The starting design is a 70-residue minibinder directed at a GntR family transcriptional regulator from Hungatella.

Starting design: MRLSPAEIRRLRRRLRRLERLLPELQRREREAVRAARGASPAEDPSPMLRVQMDMARRRMRRIRRELAAQ

Target: MDFQNDQPIYIQIGTFIKEQIINGTIQPGEKLPSVREYAVLFEVSPLTIHRTVQYLEAEGIIVTRKGIGSFVRAEIQEKLSEDMVTGLIQDFIGRMRNCGLTDDQIRAAVSQELEGGPK

The two are predicted to dock like this:
């Protein structure tokens, strides 16, 4: 995974893990890879993974069981998906309005892209 | 571009860690697939394991390519 320079690395790792929860790759209640395994996979220090775990805990996404590991909270997948999608939509609409588009213009543009017509 | 001896040692160490990890992920993935076929479905970790295997493989290829250029 290649990291961007505009956000802290632990936030980017946290976002990747949230995306895996949203798409069902990581299931509610599932045990996450260990700090050591994630450090190897992401090519970061274990300290960076500890920060990622703390970040996800603070957001209520995971719970840590001392001596056992970190687990995805059982009820989080649908709420996380709804919050993430809502945030993306709000950001998109805000940006379009800043470009001067009206609501009808935004609707038309989105409809056209979803149809993905050939040519 | 040439890497320093310290950078080369770091890449080789990372490569060895990935070479140890990938077979363990593969073994766990095979066990998860077998368990999903033969029993009432418990939570199936094989999609997560496949993502980790893909990550490990991509990193190993990148490190090997970079070391080969030295």

Every structure and outcome here is a computer prediction, with nothing measured in a lab.

The binder lays two helices against the target. On the first, L21 rests against the target's E37, V40 and L41, while R17 and L18 meet target V40 and R28 forms a salt bridge with target E37. On the second, P47, M48, V51, Q52 and M55 cover a largely nonpolar target patch that includes F16, I26, P33, L41 and F42. Farther along, the binder's R59 and R62 pair with the target's E43 and D2, respectively.

## Round 1: position 48

Is M to T at binder position 48 an upgrade? No, it is predicted to be a large downgrade. The binder's M48 lies against the target's I26, E30 and P33, and with threonine no reliable bound arrangement emerges. A short, branched, polar side chain probably cannot span the surface that flexible methionine covers.

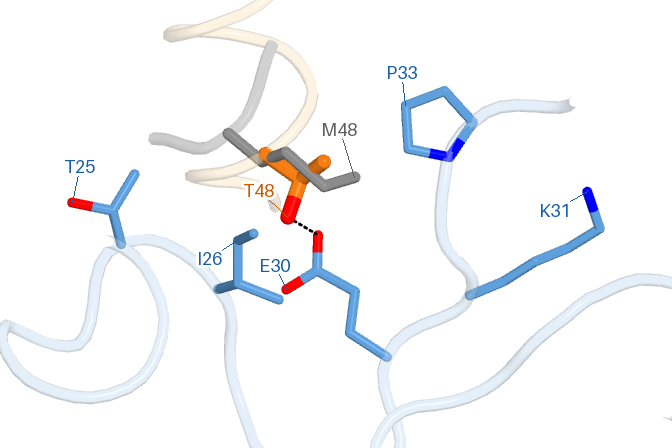
M to T at position 48 beside target I26, E30 and P33, with the old side chain gray, the new one orange and target residues blue. The close-ups each come from a single predicted structure, whose polar contacts are dashed; the description keeps to bonds found in a majority of the models.

## Round 2: positions 21, 47 and 51

If we swap in L to H at position 21, P to T at 47 and V to H at 51, does the binder hold on any differently? Yes, its predicted hold is far weaker. The original residues cover target V40, L41, T25 and F16, and the variant cannot be placed with confidence. Polar histidines may suit these mostly greasy surfaces poorly, but no single mutation can be blamed.

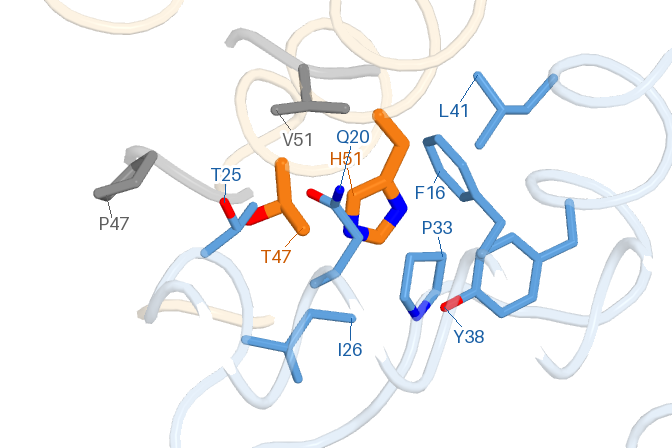
V to H at position 51 and P to T at 47, near target F16, T25 and I26.

## Round 3: position 54

Does D to A at position 54 make the association less stable? Yes, the modelled association becomes less stable. The binder's D54 has no consistent contact with the target, yet alanine leaves the binder's placement uncertain. The contacts do not explain this result.

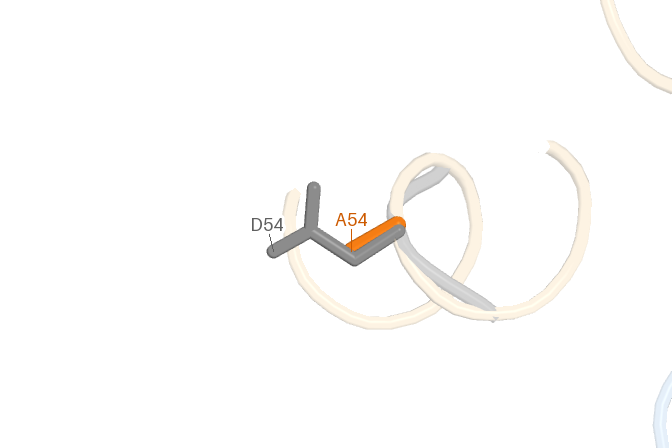
D to A at position 54, with no target residue close enough to draw.

## Round 4: position 21

How does L to Y at position 21 affect binding strength? Predicted strength decreases sharply. Leucine nestles among the target's E37, V40 and L41, whereas tyrosine yields no convincing complex. Its larger, rigid ring may not fit there.

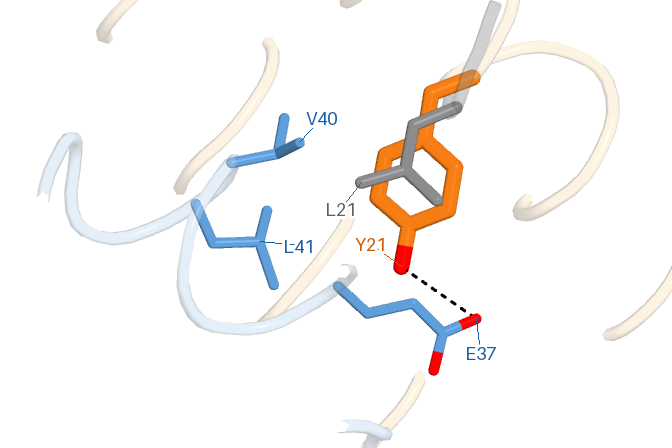
L to Y at position 21, beside target E37, V40 and L41.

## Round 5: position 14

Is R to P at position 14 an upgrade? No, the prediction is a downgrade. The binder's R14 leans on the target's E43, and the proline variant has no dependable placement. Proline removes a positive charge near that acidic residue and tends to disrupt helices, either of which could matter.

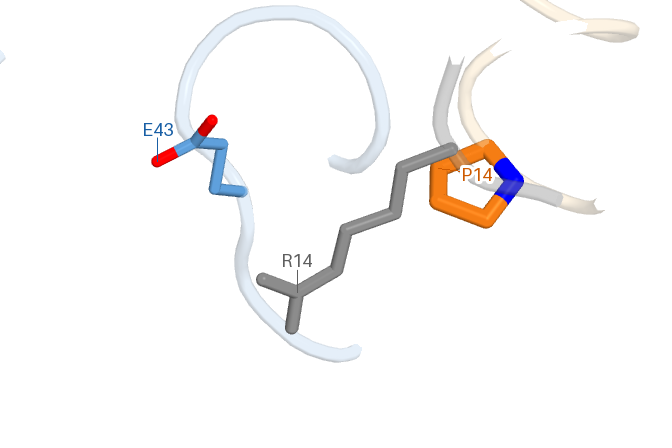
R to P at position 14, beside target E43.

## Round 6: position 17

With R to D at position 17, does the binder hold on any differently? Yes, it is predicted to hold on better. Both side chains touch the target's V40, so the contacts offer no clear reason. Aspartate might ease charge repulsion within the binder's arginine-rich first helix. This variant replaces the starting sequence as the working design.

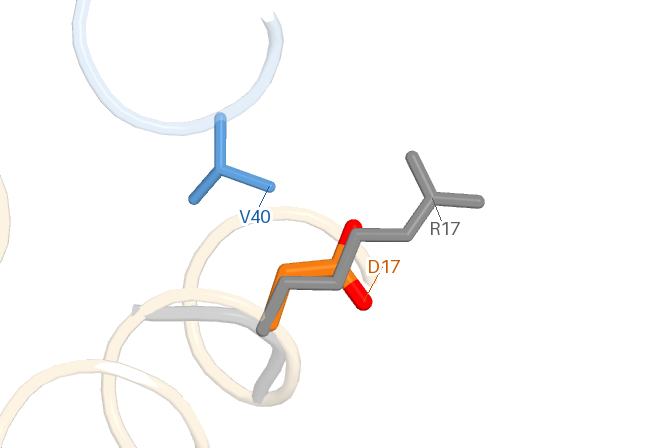
R to D at position 17, beside target V40.

## Round 7: positions 45, 52 and 55

Do P to N at position 45, Q to V at 52 and M to H at 55 make the association less stable? Yes, it is computed to be much less stable. In the working design, P45 grazes target E30, Q52 meets target P33 and L41, and M55 sits against target F16, L41 and F42. The variant's placement is unreliable. Histidine in that hydrophobic cluster is a plausible cause, though its effect is not isolated.

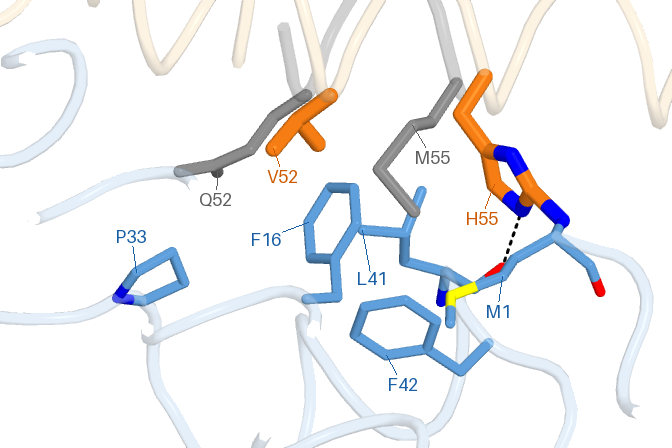
M to H at position 55 and Q to V at 52, near target F16, P33, L41 and F42.

## Round 8: position 21

What does L to F at position 21 do to binding strength? Predicted strength falls steeply. Leucine's fit against target E37, V40 and L41 gives way to an uncertain arrangement. Phenylalanine lacks tyrosine's hydroxyl and fares similarly, which suggests that the ring itself is the trouble.

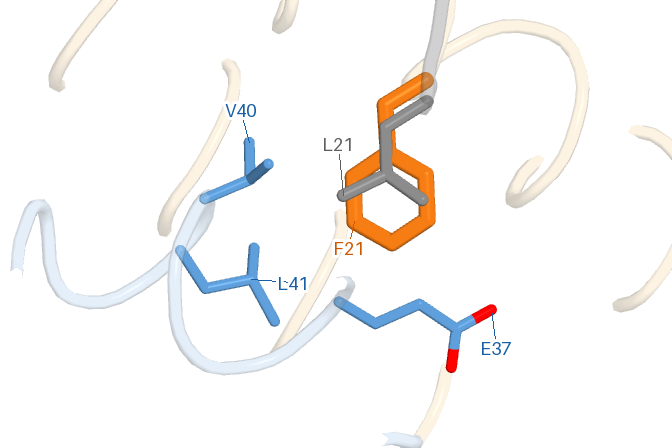
L to F at position 21, beside target E37, V40 and L41.

## Round 9: position 52

Is Q to L at position 52 an upgrade? Yes, it is a predicted upgrade. Leucine touches the target's P33 and L41, just as glutamine does. Both partners are nonpolar, so a hydrocarbon side chain probably suits them better than an amide. L52 joins D17 in the working design.

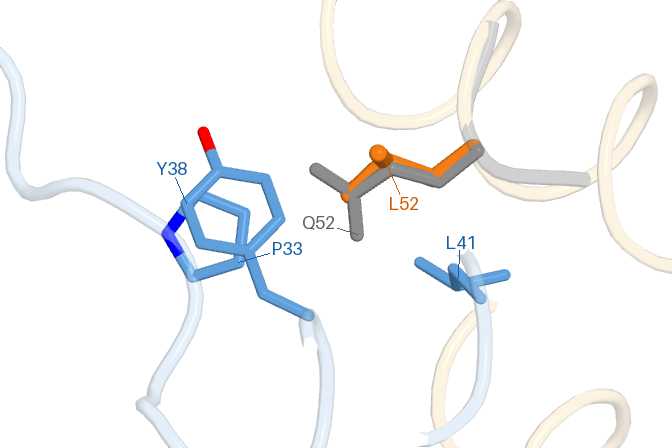
Q to L at position 52, near target P33, Y38 and L41.

## Round 10: position 45

If we swap in P to G at position 45, does the binder hold on any differently? Not really; the predicted hold is about the same. Neither residue at this loop position keeps in contact with the target. The binder's M48 gains a contact with target T25, without evident benefit, and the working design keeps proline.

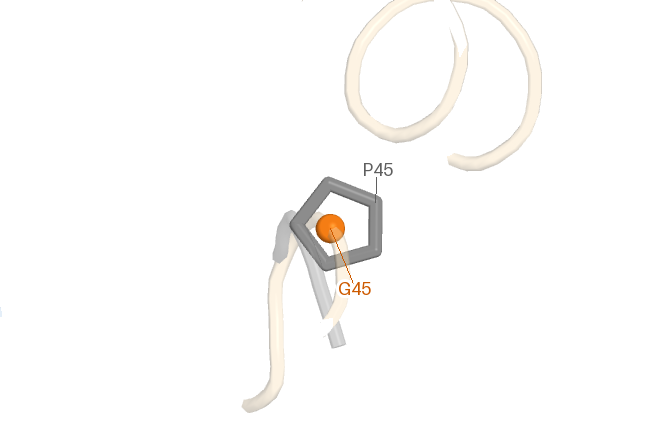
P to G at position 45, with no target residue close enough to draw.

## Round 11: positions 14, 17 and 24

Do R to L at position 14, D to L at 17 and E to Y at 24 make the association less stable? Yes, predicted stability drops greatly. Beforehand, the binder's R14 meets target E43 and its D17 meets target V40, while its E24 forms a salt bridge with target R36 and lies near the like-charged target E37. Afterward, no trustworthy complex appears. Losing the salt bridge may contribute, but the mutations cannot be judged separately.

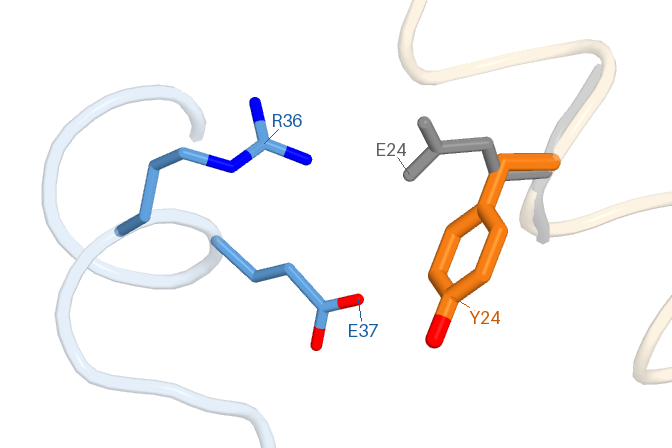
E to Y at position 24, with the variant laid onto the earlier design's pose, near target R36 and E37.

## Round 12: position 21

What is the impact of L to W at position 21 on binding strength? Computed strength decreases greatly. With tryptophan, the binder finds no clear seat on the target. The largest aromatic side chain probably overfills the space that leucine occupies among target E37, V40 and L41.

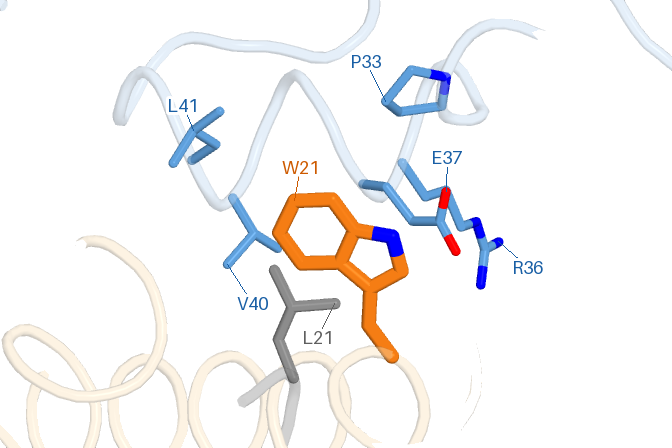
L to W at position 21, near target R36, E37, V40 and L41.

## Round 13: position 47

Is P to D at position 47 an upgrade? No, it is modelled as a downgrade. Proline rests on the target's T25, while aspartate only brushes it. The compact ring probably offers a better packing surface than a charged group that prefers water.

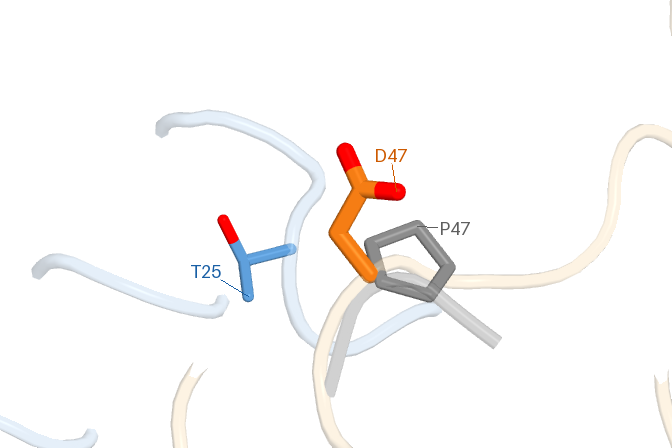
P to D at position 47, beside target T25.

## Round 14: positions 18, 45 and 52

If we swap in L to K at position 18, P to G at 45 and L to M at 52, does the binder hold on any differently? Yes, it is expected to hold on better. Where the binder's L18 simply touches target V40, K18 hydrogen-bonds to that residue's backbone and forms a salt bridge with target E43. The binder's M52 retains the contacts with target P33 and L41 and also reaches E37.

Meanwhile, binder R59 loses a hydrogen bond to the backbone of target L41, and binder R62 loses a salt bridge with target E43. Since glycine alone makes little difference in round 10, the gain plausibly comes from lysine, methionine or both. All three mutations enter the working design.

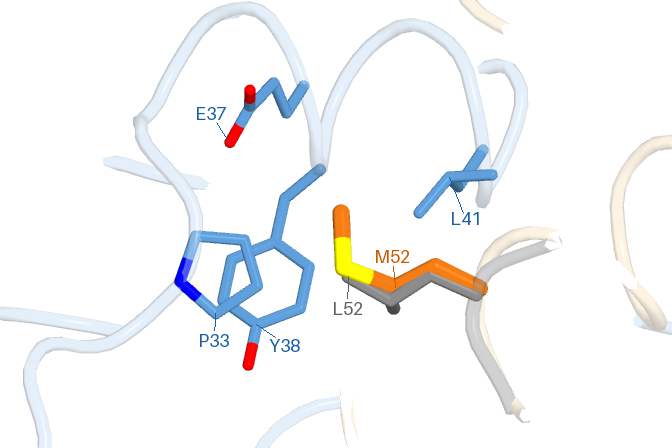
L to M at position 52, near target P33, E37, Y38 and L41.

## Round 15: positions 17, 21 and 52

Do D to S at position 17, L to Y at 21 and M to A at 52 make the association less stable? Yes, it is predicted to be far less stable. The replaced residues cover target P33, E37, V40 and L41, and the variant cannot be positioned reliably. Tyrosine alone is damaging in round 4, and tiny alanine may add to the harm by leaving a gap.

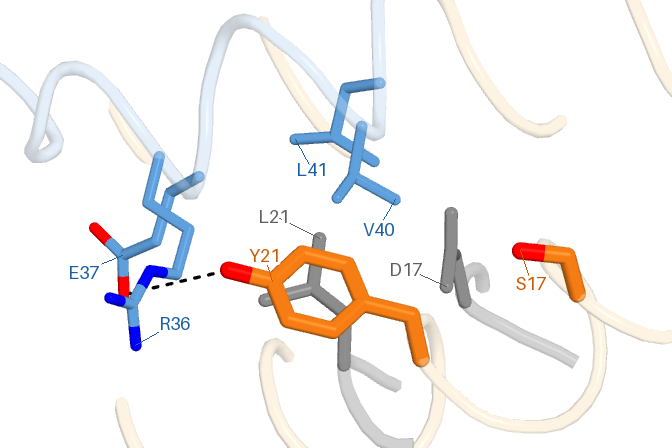
L to Y at position 21 and D to S at 17, near target E37, V40 and L41.

## Round 16: positions 21, 52 and 59

How do L to I at position 21, M to K at 52 and R to M at 59 affect binding strength? Predicted strength decreases sharply, and the binder sits differently. Its I21 loses leucine's contacts with target E37, V40 and L41, its K52 only skims target L41, and its M59 cannot keep the salt bridge with target E43. Altered shape and altered charge could both contribute.

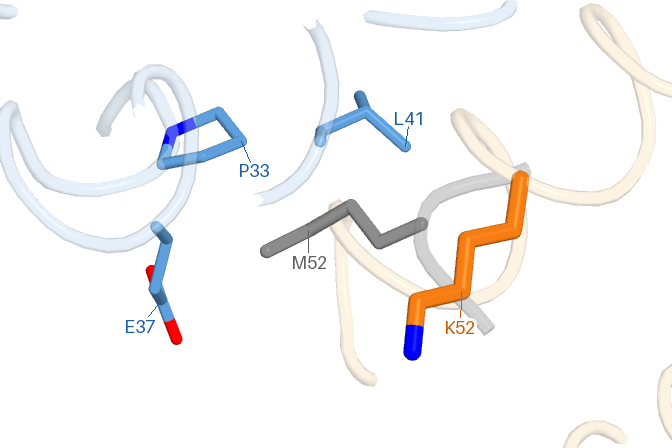
M to K at position 52, near target P33, E37 and L41.

## What this target wants

The best design overall comes from round 14 and is predicted to bind far better than the start, with a confidently modelled interface. It carries R to D at position 17, L to K at 18, P to G at 45 and Q to M at 52.

Final design: MRLSPAEIRRLRRRLRDKERLLPELQRREREAVRAARGASPAEDGSPMLRVMMDMARRRMRRIRRELAAQ

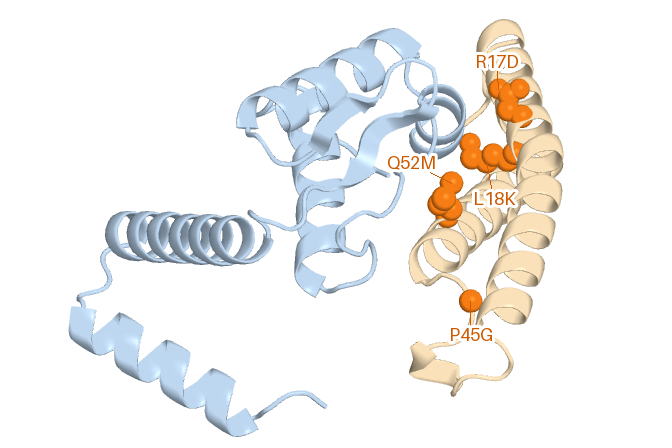
The whole final complex, with the target pale blue, the binder pale orange and side chains that differ from the start as orange spheres.

The predictions favor a closely fitted nonpolar center. On the binder, that means leucine at 21 against target V40 and L41, methionine at 48 across target I26 and P33, and leucine or methionine at 52 over target P33 and L41. Proline at 47 suits target T25. The binder's V51 and M55 complete this surface, though they are changed only alongside other mutations.

Around that center, the favored design pairs positive side chains with target acids: binder R14, K18 and R59 with target E43, and binder R28 with target E37. Positive charge does not help everywhere, since aspartate is preferred to arginine at binder position 17.

The predictions argue against aromatic rings at binder position 21, threonine at 48, aspartate at 47 and proline at 14. They also disfavor alanine at 54, so even a residue with no steady target contact may be worth keeping.